# Mutating a nanobody against a Bacillota substrate-binding protein

The starting design is a nanobody that sits across helices and neighbouring loops of its target, a branched-chain amino acid ABC transporter substrate-binding protein from Bacillota. None of these binders was made or assayed; all structures and outcomes are computed.

Target sequence: MSIIETNKIDAMGISKDEEGLILMLADHLDWKNEPEHLTLLQDKINAYLGFIESNQHSDTYPNIVFEYYVIDVRFKYKATENCLKFFEAINTQLREFNIQVVKSED

Starting design: EVQLVESGGGLVQPGRSLTLSCAASGFTFDNAAMGWYRQAPGKQRELVAAIFNGKTKYADSVKGRFTISRDNAKNSIYLQMNSLRPEDTALYYCAAFDLSRLGMYWGQGTQVTVSS

Backbone model:
Amino acid sequence: MSIIETNKIDAMGISKDEEGLILMLADHLDWKNEPEHLTLLQDKINAYLGFIESNQHSDTYPNIVFEYYVIDVRFKYKATENCLKFFEAINTQLREFNIQVVKSED
Amino acid sequence: EVQLVESGGGLVQPGRSLTLSCAASGFTFDNAAMGWYRQAPGKQRELVAAIFNGKTKYADSVKGRFTISRDNAKNSIYLQMNSLRPEDTALYYCAAFDLSRLGMYWGQGTQVTVSS
């Protein structure tokens, strides 16, 4: 699955400390059209947040109450400065709810 | 339309307790990210307590004295405020955070005044 499929979770797993849910988001797009790329990423992140909000992970992990959630965005192409600022803005809104968006680069 | 209606504010003496209530409508309430914020005159609005999926967070200034809770059957959240201090005097706001749209919704607020 990919960033183009904004209605799906690409993958998820339990963190190494067994207290958090990691939601993985594959971003295969280059940054030639940064505004469009950021829009798609926002839409996908919003879908992931909706997944968390609706407790849909309980279908897979029915007896686990997670302490925190991480949306791990895996970039094929290195994130731009504007993307990092975008993540910072999102994280400021989410920290009270123990949710964060982080980047991983290949 | 999202609506948040706070109640339970008032004038209380230092050291006493007060319970705030917030009735919510217009969105899927169960397990929604919600919280209480406050604003004293001349100050910025600040987080007091937040609740999401049974997990809570508190401002350092209220830890051990205030408790946030949720009742999904009544579409309501509450703030139990114990050991009140004059510095807790503020307009208290109920807030809901729509995670899927990254949008914050606010109530009109309820005044809490802690004075001798």
């Amino acid at each position: 699955m990919s960033i183009i499929e904004t209605n799906k979770i690409d993958a998820m797993g339990i963190s190494k400390d067994e207290e958090g849910l990691i939601l993985m988001l594959a971003d295969h797009l280059d940054w030639k059209n940064e505004p469009e790329h950021l829009t798609l990423l926002q839409d996908k992140i919003n879908a992931y947040l909706g997944f968390i909000e609706s407790n849909q992970h309980s279908d897979t992990y029915p007896n686990i109450v997670f302490e925190y959630y991480v949306i791990d965005v895996r970039f094929k192409y290195k994130a731009t400065e504007n993307c990092l600022k975008f993540f910072e803005a999102i994280n400021t809104q989410l920290r009270e709810f123990n949710i964060q968006v982080v980047k991983s680069e290949d | 339309e999202v609506q948040l209606v706070e109640s339970g504010g008032g004038l209380v003496q230092p050291g006493r307790s007060l319970t705030l209530s917030c009735a919510a409508s217009g969105f899927t309430f169960d397990n929604a990210a919600m919280g209480w914020y406050r604003q004293a005159p001349g100050k910025q609005r600040e987080l007091v307590a937040a609740i999401f999926n049974g997990k809570t967070k508190y401002a350092d200034s209220v830890k051990g004295r205030f408790t946030i809770s949720r009742d999904n059957a009544k579409n309501s959240i509450y703030l139990q405020m114990n050991s009140l201090r004059p510095e807790d005097t503020a307009l208290y706001y109920c807030a809901a955070f729509d995670l899927s749209r990254l949008g914050m919704y606010w109530g009109q607020g309820t005044q809490v005044t802690v004075s001798s």

Numbering is sequential along each chain, with no antibody scheme. Residues belong to the binder unless marked as the target's.

A33 in CDR1, A50 and F52 in CDR2, and F97 in CDR3 surround the target's own F97. L99 and L102 extend this hydrophobic patch, K55 forms a salt bridge with target E67, and K57 and framework L47 flank target E96.

## N31K + M34V

Problem: In CDR1, N31 grazes target E53 and M34 grazes target F97. What happens when they become lysine and valine?

Solution: The mutant ranks worse than the start and has no reliable pose. Such faint contacts do not explain the loss.

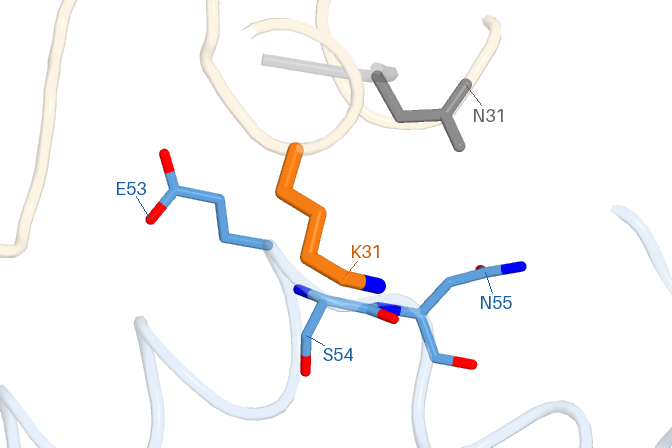
N31K overlaid on the earlier pose near target E53, S54 and N55, with the old side chain gray, the new one orange and target residues blue. Each close-up shows one of several predicted models, with close polar atoms joined by dashes; the text goes by what most predictions agree on, which may be fewer bonds.

## S100T

Problem: S100 in CDR3 lightly brushes target N46, L49, G50 and E53. How does threonine fare here?

Solution: Predicted affinity is lower, and the placement is uncertain. The extra methyl group may crowd the target helix or distort the loop.

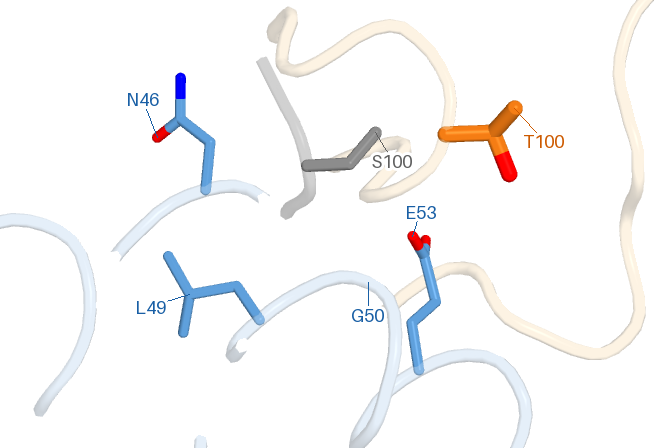
S100T overlaid on the earlier pose near target N46, L49, G50 and E53.

## A33N + K55R

Problem: A33 rests against target F97, while K55 pairs with target E67. What do asparagine and arginine do in their places?

Solution: This mutant is predicted to bind worse, with no dependable pose. Arginine keeps the charge, so a larger, polar residue beside target F97 is the likelier cause, though neither mutation is isolated.

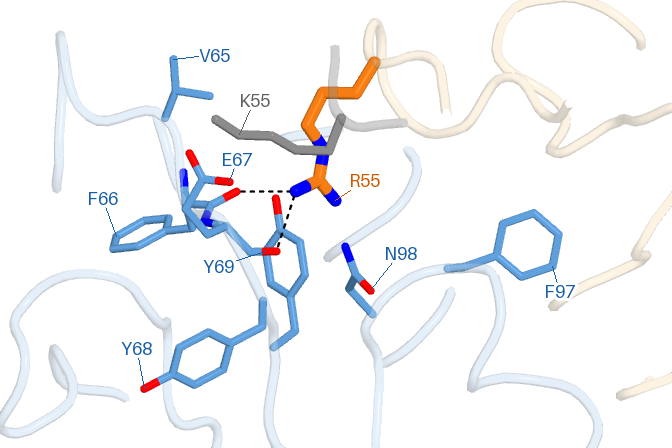
K55R near target F66, E67 and N98.

## L102I

Problem: L102 in CDR3 lies against target L49 and I90. Does swapping it for its isomer, isoleucine, matter?

Solution: It ranks worse and cannot be placed confidently. Both residues are hydrophobic, so branching next to the backbone probably fits less well.

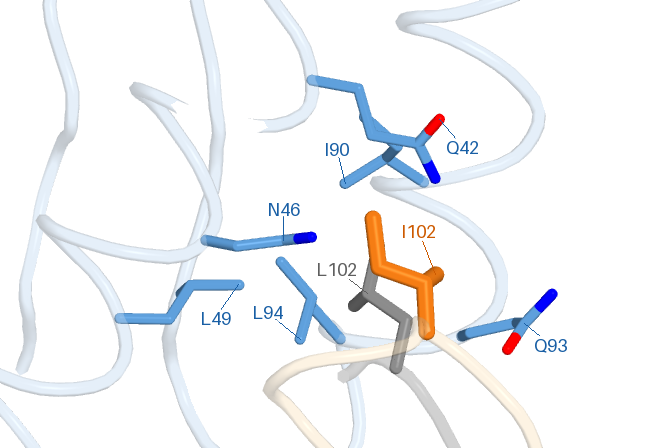
L102I near target L49, I90, Q93 and L94.

## K57A + L102I

Problem: K57 in CDR2 touches target E96 and hydrogen-bonds to target N98 and the backbone of target R95. What if it becomes alanine while L102, beside target L49 and I90, becomes isoleucine?

Solution: Predicted affinity is lower than for the start, and the pose is unresolved. Alanine cannot make those hydrogen bonds, but L102I alone could account for a loss.

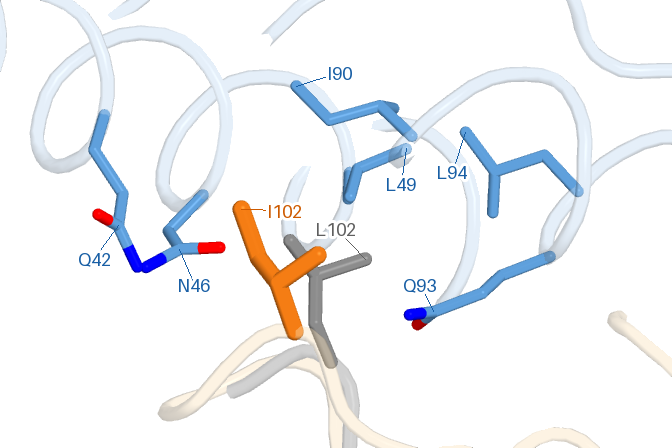
L102I in the double mutant, near target L49, I90 and L94.

## M104R

Problem: M104 in CDR3 has no lasting contact with the target. What does arginine change?

Solution: The mutant ranks far better and becomes the best design so far. R104 forms a salt bridge with target E96 and a hydrogen bond to the backbone of target Q93. Elsewhere, framework Y37 hydrogen-bonds to target E96, the L99 backbone bonds to target E53, and L102 meets target L94, although K57 loses its bond to target N98. Arginine's reach and positive charge likely anchor CDR3.

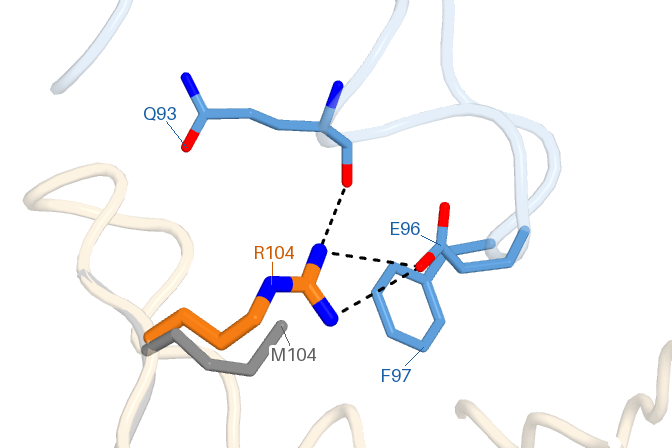
M104R near target Q93, E96 and F97.

## A33S + F97V

Problem: A33 touches target F97, and the binder's F97 lies against target Q93 and F97. How do serine and valine compare?

Solution: They are predicted to bind far worse, with no trustworthy pose. Added polarity and a much shorter side chain may together weaken the hydrophobic enclosure of target F97.

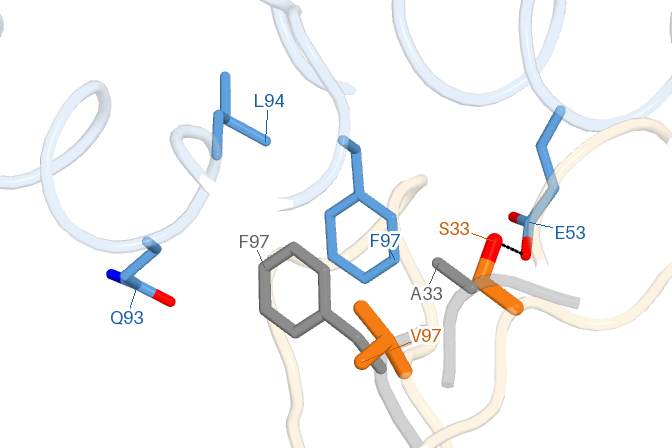
A33S + F97V near target Q93, L94 and F97.

## K55Y + R104Q

Problem: K55 and R104 form salt bridges with target E67 and E96, respectively. What follows from tyrosine at 55 and glutamine at 104?

Solution: The pair ranks far worse, and its pose is uncertain. Neither replacement is charged. Given the effect of M104R, losing arginine probably matters, though tyrosine may contribute.

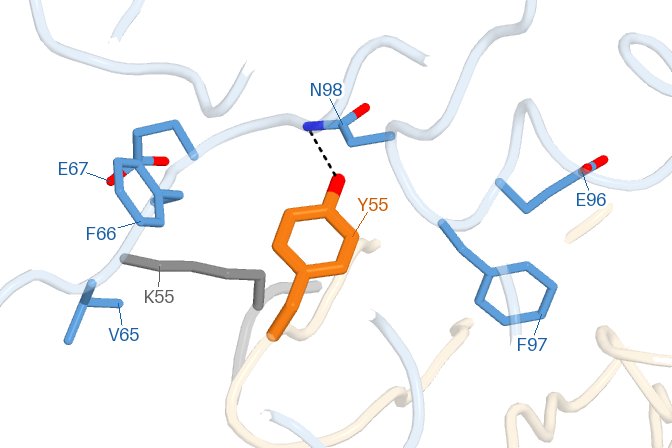
K55Y near target F66, E67 and N98.

## F52I + L99K

Problem: F52 contacts target I52, E53, F97 and I99, while L99 contacts target E53 and I99. What is the effect of isoleucine at 52 with lysine at 99?

Solution: Predicted affinity is far lower, and no clear pose emerges. Lysine could in principle pair with target E53, but burying its charge while removing an aromatic ring likely disrupts the hydrophobic patch.

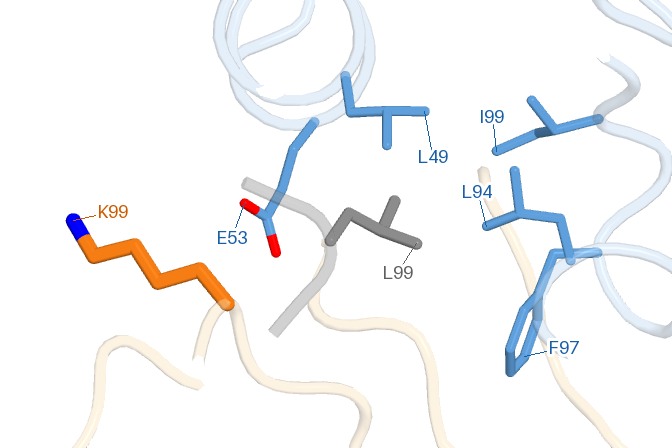
L99K overlaid on the earlier pose near target L49, E53 and I99.

## M34I

Problem: M34 only skims target F97. Does isoleucine make a difference?

Solution: It ranks worse. I34 keeps the faint contact, while L102 loses target I90. Position 34 usually faces the nanobody core, so the effect may be indirect, through how the loops are supported.

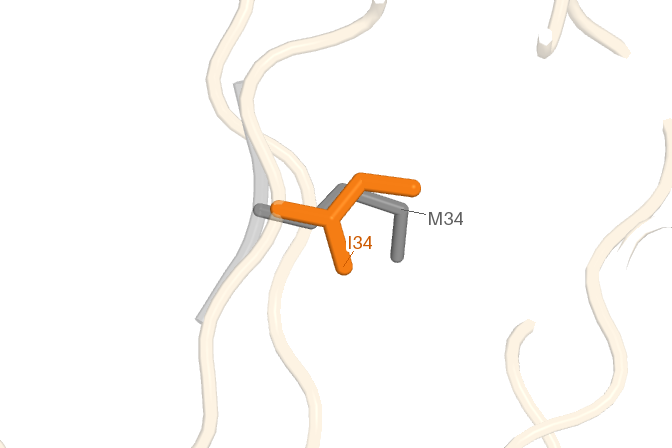
M34I, with no target residue close enough to draw.

## R104H

Problem: R104 bonds to target E96 and the backbone of target Q93. How does histidine compare?

Solution: The mutant is predicted to bind worse. H104 makes no lasting target contact, although F52 gains one with target Y69. Histidine is probably too short and too seldom charged to replace arginine.

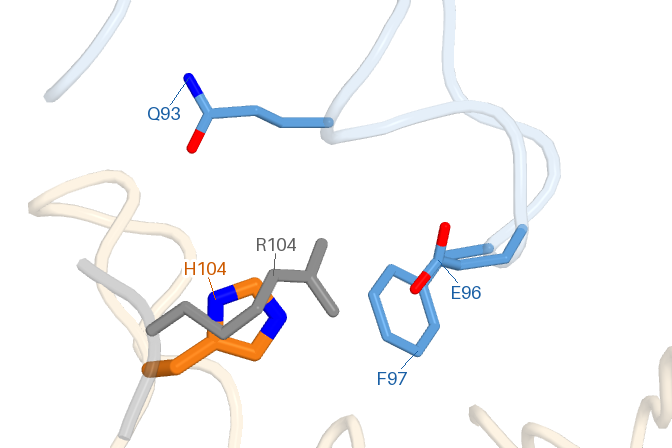
R104H near target Q93, E96 and F97.

## F97L + D98I

Problem: In CDR3, F97 touches target Q93 and F97, and D98 sits near the similarly charged target E53. What do leucine and isoleucine bring?

Solution: Predicted affinity is higher, so both join R104 in the best design so far. L97 still meets target F97, and I98 just brushes target E53. L99 gains target L49, and the S100 backbone hydrogen-bonds to target E53. Relief of charge repulsion is a plausible reason, but the two effects cannot be separated.

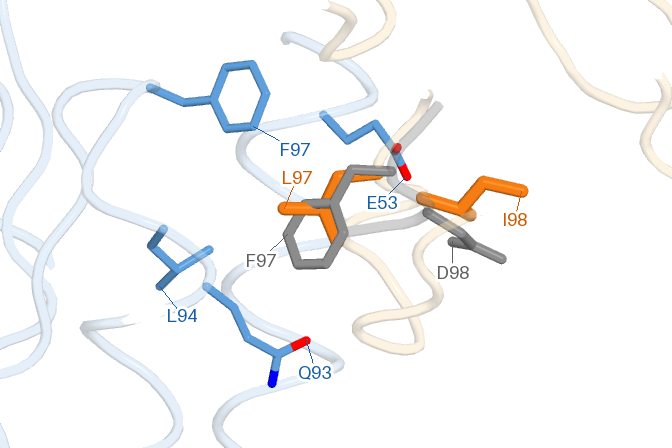
F97L + D98I near target E53, Q93, L94 and F97.

## I98V + L102F

Problem: I98 grazes target E53, while L102 sits among target L49, I90 and L94. What happens with valine at 98 and phenylalanine at 102?

Solution: This pair ranks far worse. V98 still grazes target E53, and F102 keeps leucine's partners and adds target Q93. The contacts do not explain the drop, though the larger ring may strain the fit.

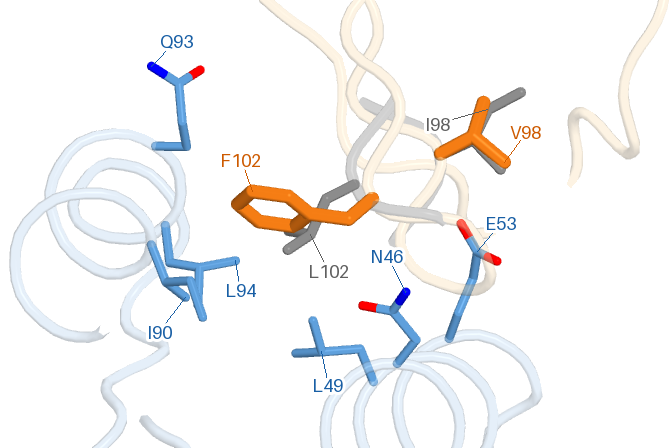
I98V + L102F near target L49, E53, I90, Q93 and L94.

## M34W

Problem: M34 remains in faint contact with target F97. How does tryptophan fare?

Solution: It is predicted to bind far worse, even though N31 gains a hydrogen bond to the backbone of target E53 and S100 gains another to that residue. W34 itself hardly meets the target. As with isoleucine, disturbed core packing is a reasonable guess.

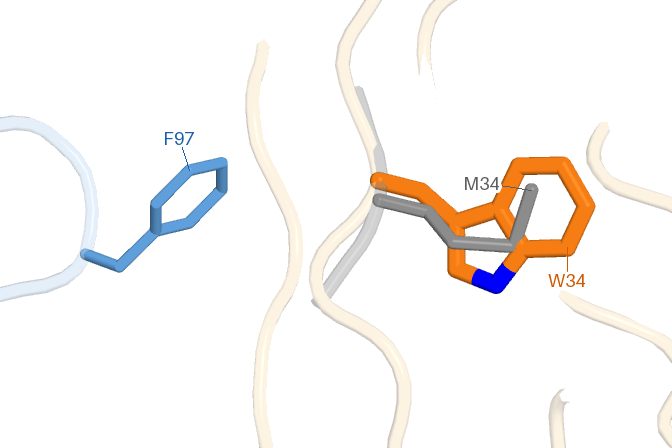
M34W near target F97.

## K55I + G103R

Problem: K55 holds its salt bridge with target E67, and G103 in CDR3 has no stable target contact. What do isoleucine at 55 and arginine at 103 do?

Solution: The mutant ranks better and becomes the best design so far. I55 only brushes target F66, E67 and N98, and R103 finds no steady partner. L102 trades target L49 for target Q93. These contacts leave the gain unexplained, but the salt bridge appears dispensable in this combination.

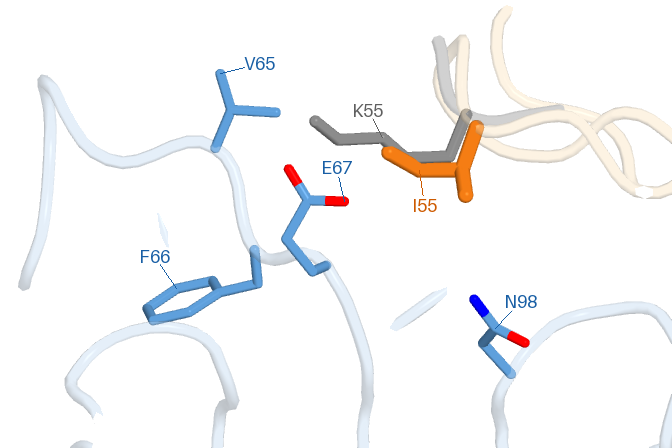
K55I near target V65, F66, E67 and N98.

## F52I + I98L

Problem: F52 now rests on target I52, Y69, F97 and I99, and I98 skims target E53. What results from isoleucine at 52 and leucine at 98?

Solution: Predicted affinity is far lower. The binder's I52 retains only target F97, L98 still skims target E53, and L102 shifts from target Q93 back to target L49. Losing the ring's broad packing is the likely cause, although F52I is never tried alone.

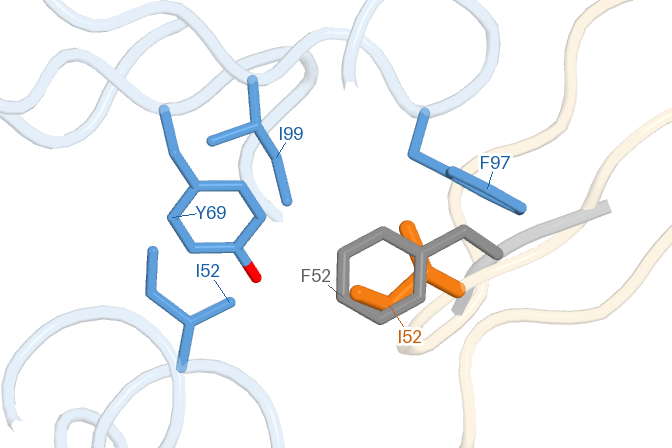
F52I near target I52, Y69, F97 and I99.

## The design with K55I + F97L + D98I + G103R + M104R

The best design overall carries these mutations, ranks far better than the start and has a confidently predicted interface.

Final design: EVQLVESGGGLVQPGRSLTLSCAASGFTFDNAAMGWYRQAPGKQRELVAAIFNGITKYADSVKGRFTISRDNAKNSIYLQMNSLRPEDTALYYCAALILSRLRRYWGQGTQVTVSS

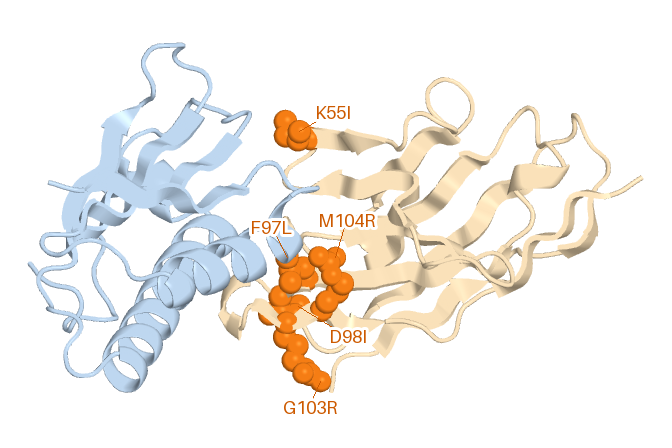
The final complex, with the target pale blue, the binder pale orange and side chains that differ from the start as orange spheres.

## What this target wants from a binder

The predictions favor a hydrophobic enclosure for target F97: small alanines at 33 and 50, an aromatic ring at 52 and leucine at 97. Leucines at 99 and 102 continue the patch over target L49, I90, L94 and I99.

Around it, they favor partners for the target's acidic residues. Arginine at 104, the only isolated gain, pairs with target E96 alongside Y37. Target E53 takes hydrogen bonds from S100 and the L99 backbone, with uncharged I98 nearby. I55 and R103 are supported only as a pair.

They disfavor replacing M34 or R104, and branching next to the backbone at 100 or 102. Paired mutations also suggest avoiding polarity at 33, loss of the ring at 52, valine at 97, charge at 99 and a bulky ring at 102.